# Variants of a minibinder against beta-mammal toxin Css4

The target is beta-mammal toxin Css4.

Target sequence: MNSLLMITACLALVGTVWAKEGYLVNSYTGCKFECFKLGDNDYCLRECRQQYGKGSGGYCYAFGCWCTHLYEQAVVWPLPNKTCNGK

Starting binder sequence: GLTLLEVHLEIGKEFPDGEGMKAEAARFLAEKAKNDPELRRELEEMIESVDAEFARAIREALAAN

Predicted complex (target, then binder):
Amino acid sequence: MNSLLMITACLALVGTVWAKEGYLVNSYTGCKFECFKLGDNDYCLRECRQQYGKGSGGYCYAFGCWCTHLYEQAVVWPLPNKTCNGK
Amino acid sequence: GLTLLEVHLEIGKEFPDGEGMKAEAARFLAEKAKNDPELRRELEEMIESVDAEFARAIREALAAN
């Protein structure tokens, strides 16, 4: 009786696995990847996919590359233990 | 005052993608922040999140104002 509900719940959970978004971060410098073509942006898409995988999206927002469709464990700006170009 | 996103929208209208955008964007941002303390604060926060080349361009443009 609950099989359809369980299948629906599992599909919803799978959908939320790739719902994380955030600014692309350089793990060595702790800085964002800046961009200047607002919105659709091939550079941001390419860089987001390079760091997070081909299932990821990316676009330019407020001078930073914004990556979409990330795993929950993906690390985005800001890094927990590193500030941009400093500590 | 303008937010960083609103300035970014204006930059997209004035300066299509191309080489040298860091310096041009830096001058545009600095000009907009000249008489807008809240935008100036947002810009100074952004400087702490972008690469050293862009950050330096922004600082130089602010000093020229």

All structures and outcomes are computed rather than measured, with each swap judged by how a structure prediction model scores the interface.

## G12->S

The G12->S mutant scores about the same as the starting binder, which remains the working design. G12, in helix 1, has no consistent contact with the toxin, whereas serine hydrogen-bonds to the backbone of target F36 and L38. The added bonds bring no evident benefit.

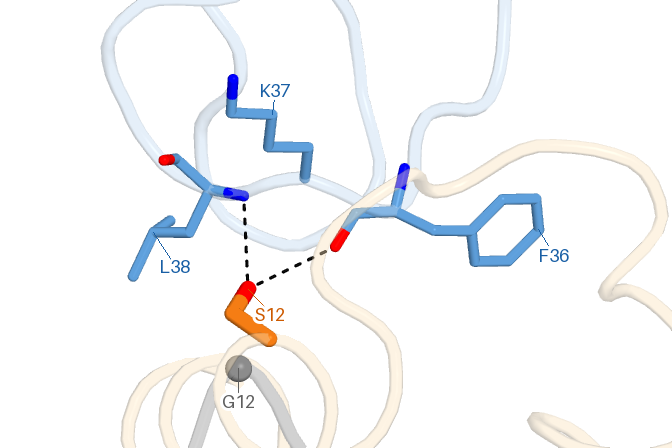
G12->S beside target F36, K37 and L38, with the old side chain in gray, the new one in orange and target residues in blue. Throughout, dashed lines are the polar contacts of just the one model drawn; a bond that most other predictions lack is treated as absent in the text.

## L4->I

With L4->I in helix 1, the binder is predicted to bind far more tightly, and this mutant becomes the working design. Leucine only grazes target F63, while isoleucine rests against both A62 and F63. Branching closer to the backbone probably suits this nonpolar patch, outweighing the loss of contact between binder K22 and target E34.

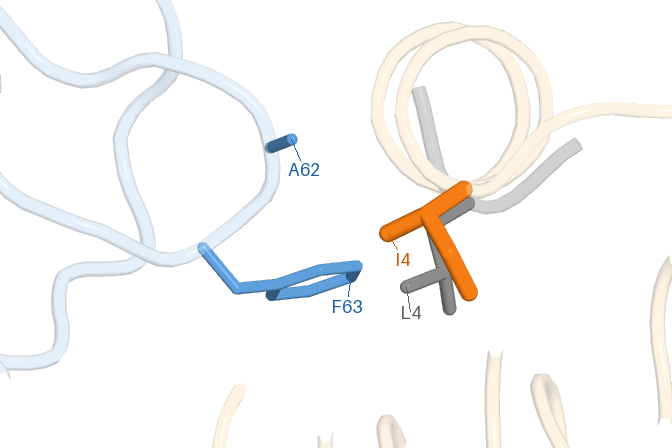
The L4->I swap with target A62 and F63.

## M46->F

M46->F, in helix 3, is superior by the score and is carried forward. Both side chains lie against target F63, so the partner is unchanged. A rigid phenyl ring may fit that aromatic neighbor better than flexible methionine does.

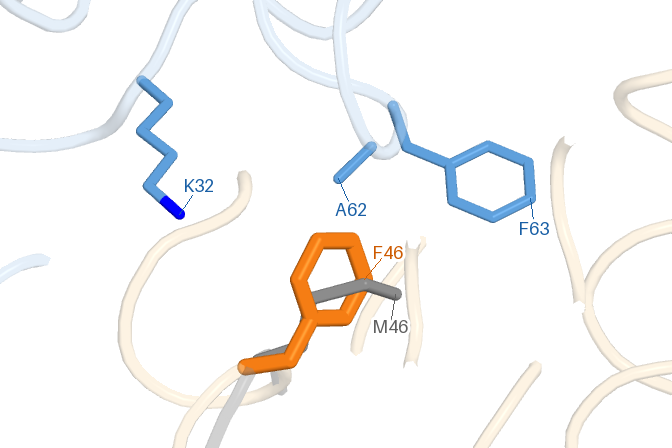
M46->F near target K32, A62 and F63.

## M21->S

The M21->S mutant is predicted to bind more weakly, so methionine stays. From helix 2, M21 presses against target F36, which the short, polar serine hardly reaches. The likely cost is reduced hydrophobic cover for the ring.

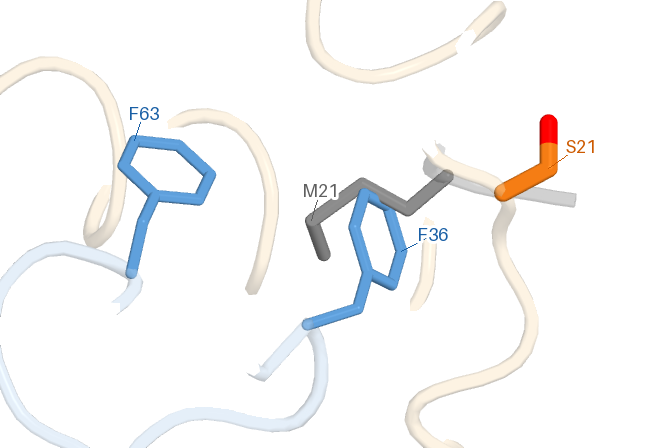
M21->S alongside target F36 and F63.

## K22->I

K22->I, also in helix 2, is far inferior to the working design by the score and is dropped. Lysine and isoleucine both contact target F36, and binder F54 gains a contact with target F63, so the contacts do not explain the decline. A long, positively charged side chain may be better suited to a site near the target's acidic E34.

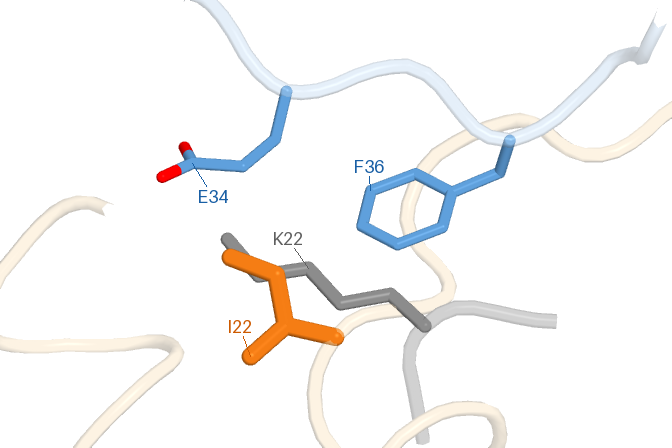
The K22->I swap with target E34 and F36.

## H8->I

Predicted binding is much weaker after H8->I, and histidine is retained. In helix 1, H8 hydrogen-bonds to the backbone of target F36, A62 and F63 while nestling among those residues and L38. The mutant cannot be placed on the toxin with confidence, so its contacts are unknown. An isoleucine side chain cannot form hydrogen bonds, which suggests that the swap removes a polar anchor.

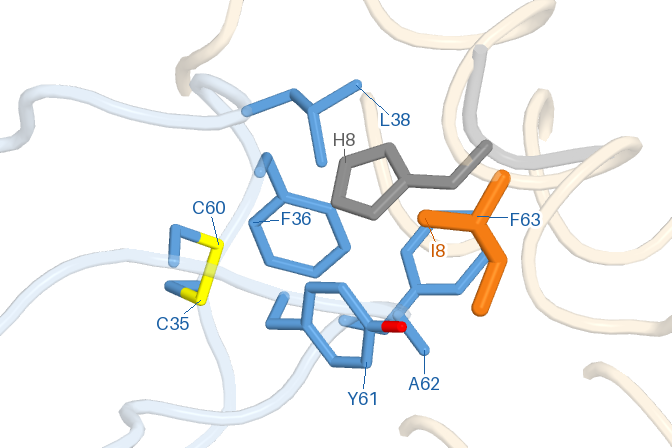
H8->I, laid onto the earlier design's pose, among target residues including F36, L38, A62 and F63.

## D51->N

D51->N leaves the score essentially unchanged and is not adopted. D51, in the loop after helix 3, places a negative charge close to that of target E34. Neutral asparagine lies against E34 and hydrogen-bonds to it through both backbone and side chain. These contacts look more favorable, and they leave the lack of improvement unexplained.

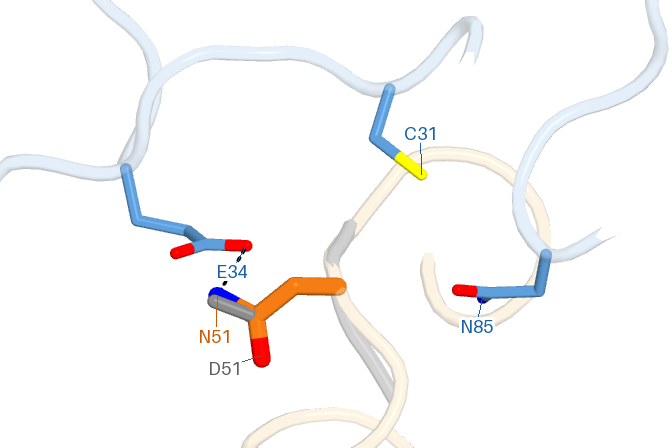
D51->N near target C31, E34 and N85.

## F46->W

The F46->W mutant is predicted to bind far more weakly, and the working design keeps F46. Tryptophan still meets target F63, as phenylalanine does, but binder I4 loses its contact with target A62. The larger ring system may crowd the site and disturb the seating of helix 1.

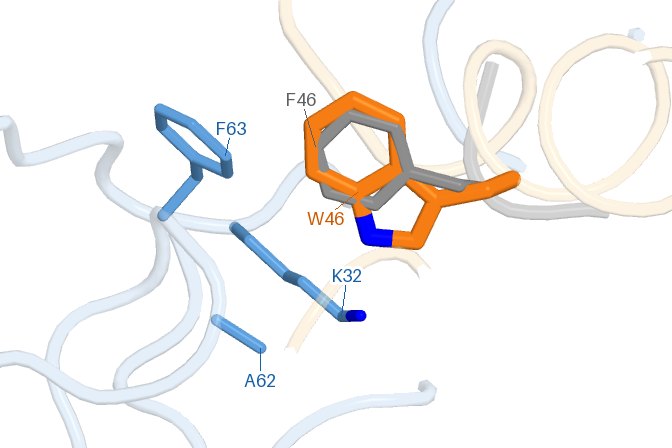
F46->W with target K32, A62 and F63.

## D17->A

By the score, D17->A is inferior, so aspartate remains in the loop after helix 1. Either residue makes only glancing contact with target K37, which offers little explanation. One possibility is that alanine forfeits a longer-range attraction between the acid and the lysine.

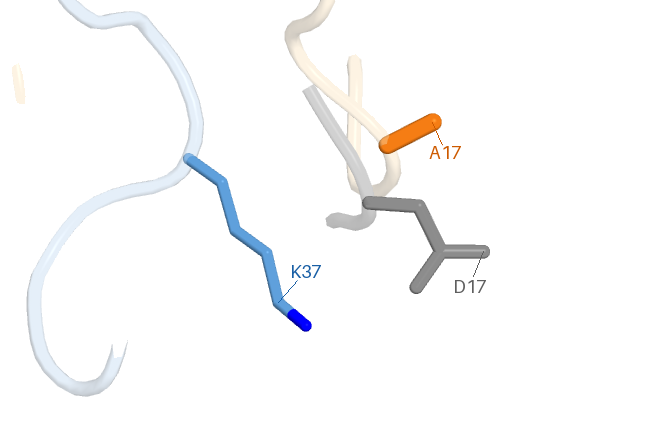
The D17->A swap beside target K37.

## K22->V

K22->V gives much weaker predicted binding and is set aside. Valine preserves the contact with target F36, while binder F54 picks up target F63 and binder I4 loses target A62. Valine and isoleucine are both uncharged and branched near the backbone, and their similar outcomes suggest that touching F36 is not enough. Lysine's reach, charge or greater tendency to form a helix could each matter.

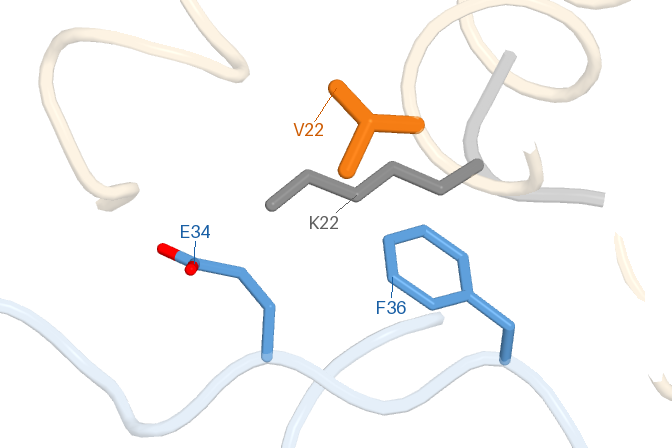
K22->V alongside target E34 and F36.

## S49->I

The S49->I mutant is far inferior by the score, and serine stays in helix 3. S49 sits against target K32 and W77 and hydrogen-bonds to K32, both backbone to backbone and through its side chain. Isoleucine keeps the packing but loses the hydrogen bonding. It has no hydroxyl, and its bulk may hold the two backbones apart.

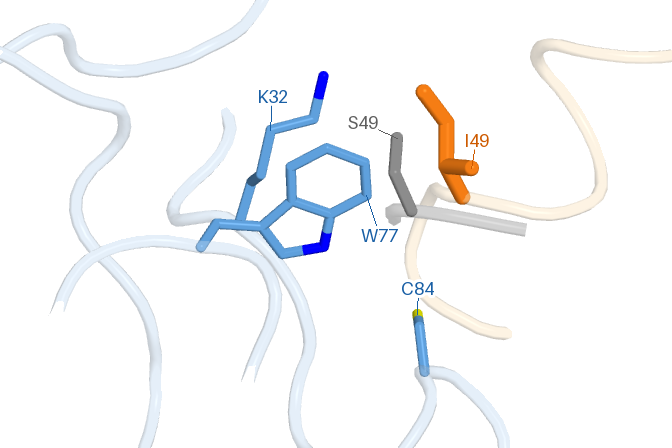
S49->I near target K32, W77 and C84.

## V50->L

With V50->L, the binder is predicted to bind more weakly, so valine is kept. Either residue at this loop position makes a backbone hydrogen bond to target N85. Leucine adds contact with target E34, but the side chain of binder S49 loses its bond to target K32. The longer residue may shift the loop unfavorably.

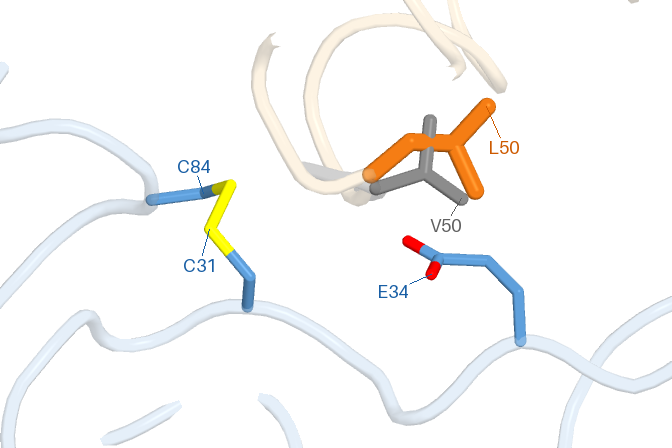
The V50->L swap with target C31, E34 and C84.

## D51->A

D51->A is far inferior by the score and is discarded. Alanine removes the negative charge beside target E34, yet the model finds no reliable placement for this mutant. Since asparagine removes the same charge without penalty, the loop appears to need a polar side chain here, perhaps for hydrogen bonding or to hold its shape.

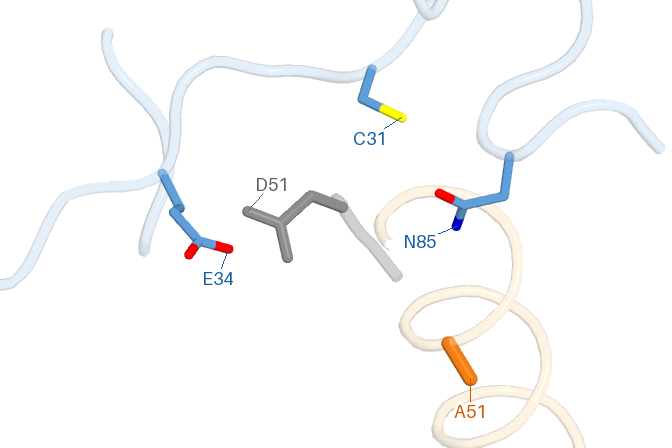
D51->A, superimposed on the earlier design's pose, with target C31, E34 and N85.

## I47->V

The I47->V mutant scores about level with the working design, which stays as it is. Neither residue at this helix 3 position makes lasting contact with the toxin, consistent with the negligible effect of removing one carbon.

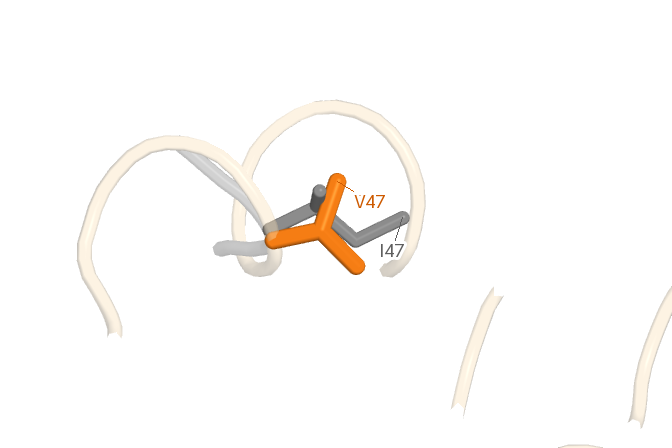
The I47->V swap, with no target residue near enough to be drawn.

## D51->S

The D51->S mutant is predicted to bind more tightly and becomes the working design. Serine replaces the like-charge pairing with backbone and side-chain hydrogen bonds to target E34. Binder K22 also regains contact with E34, although binder S49 loses its side-chain bond to target K32. Charge removal alone cannot account for the gain, given the results with alanine and asparagine. Being both small and able to hydrogen-bond may be what distinguishes serine.

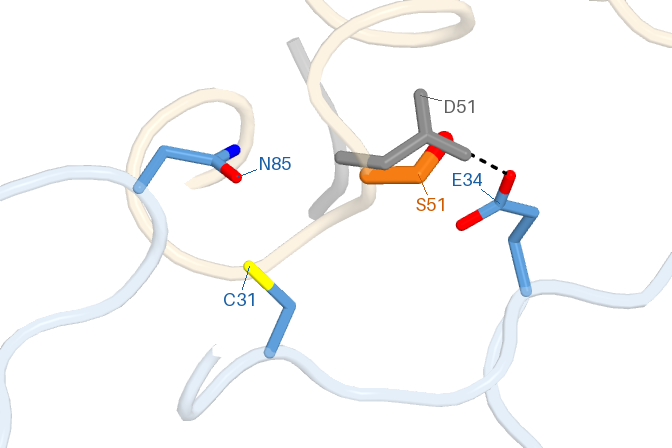
D51->S beside target C31, E34 and N85.

## F54->S

After F54->S in helix 4, predicted binding is far weaker, and phenylalanine is retained. F54 lies against target E34 and F36, whereas serine offers only a hydrogen bond to E34. Contacts along binder helix 1 also change: I4 leaves target A62 and F63, L5 moves from target Y61 to L38, and H8 and I11 settle against target F36. Losing the ring seems to alter how the whole binder sits.

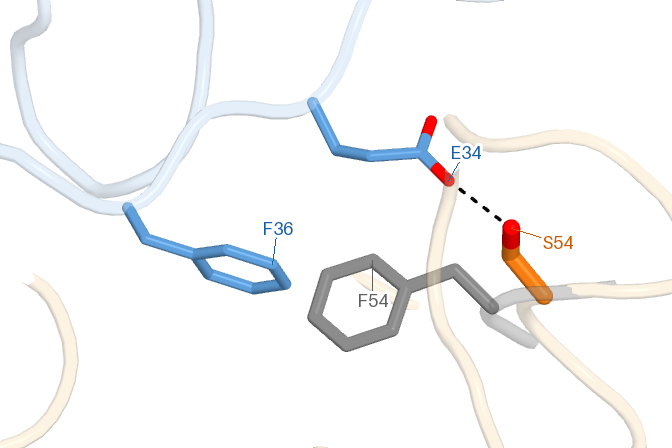
F54->S with target E34 and F36.

## The final design: L4->I, M46->F and D51->S

The best design in the series carries L4->I, M46->F and D51->S. It is predicted to bind far more tightly than the starting binder, and its interface is modelled with confidence.

Final binder sequence: GLTILEVHLEIGKEFPDGEGMKAEAARFLAEKAKNDPELRRELEEFIESVSAEFARAIREALAAN

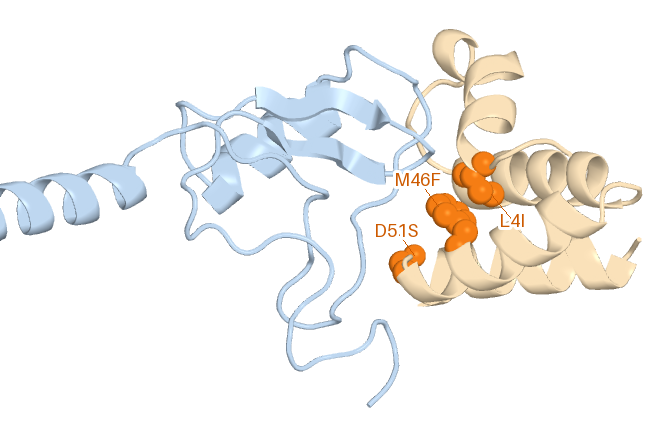
The final complex, with the target in pale blue, the binder in pale orange and side chains that differ from the start as orange spheres.

## What the predictions favor against Css4

The predictions favor well-fitted nonpolar packing around target F36 and F63. Binder M21, K22, A25 and F54 surround F36, while I4, L29 and F46 meet F63, and F15 touches both. Shape matters: isoleucine is preferred to leucine at position 4, and phenylalanine to methionine or tryptophan at 46.

Polar contacts accompany this packing, many of them with the toxin's backbone. The favored binder residues are histidine at 8, bonding to target F36, A62 and F63; aspartate at 17, which in the final design bonds to target F36, K37 and N41; serine at 49, against target K32; and a small, neutral hydrogen-bonding residue, serine, at 51 beside target E34.

The predictions disfavor shrinking binder M21 or F54 to serine, enlarging F46 to tryptophan or V50 to leucine, and placing the tested aliphatic residues at positions 8, 17, 22, 49 or 51. Extra contacts do not by themselves improve predicted binding, so a side chain should match its site in both size and polarity.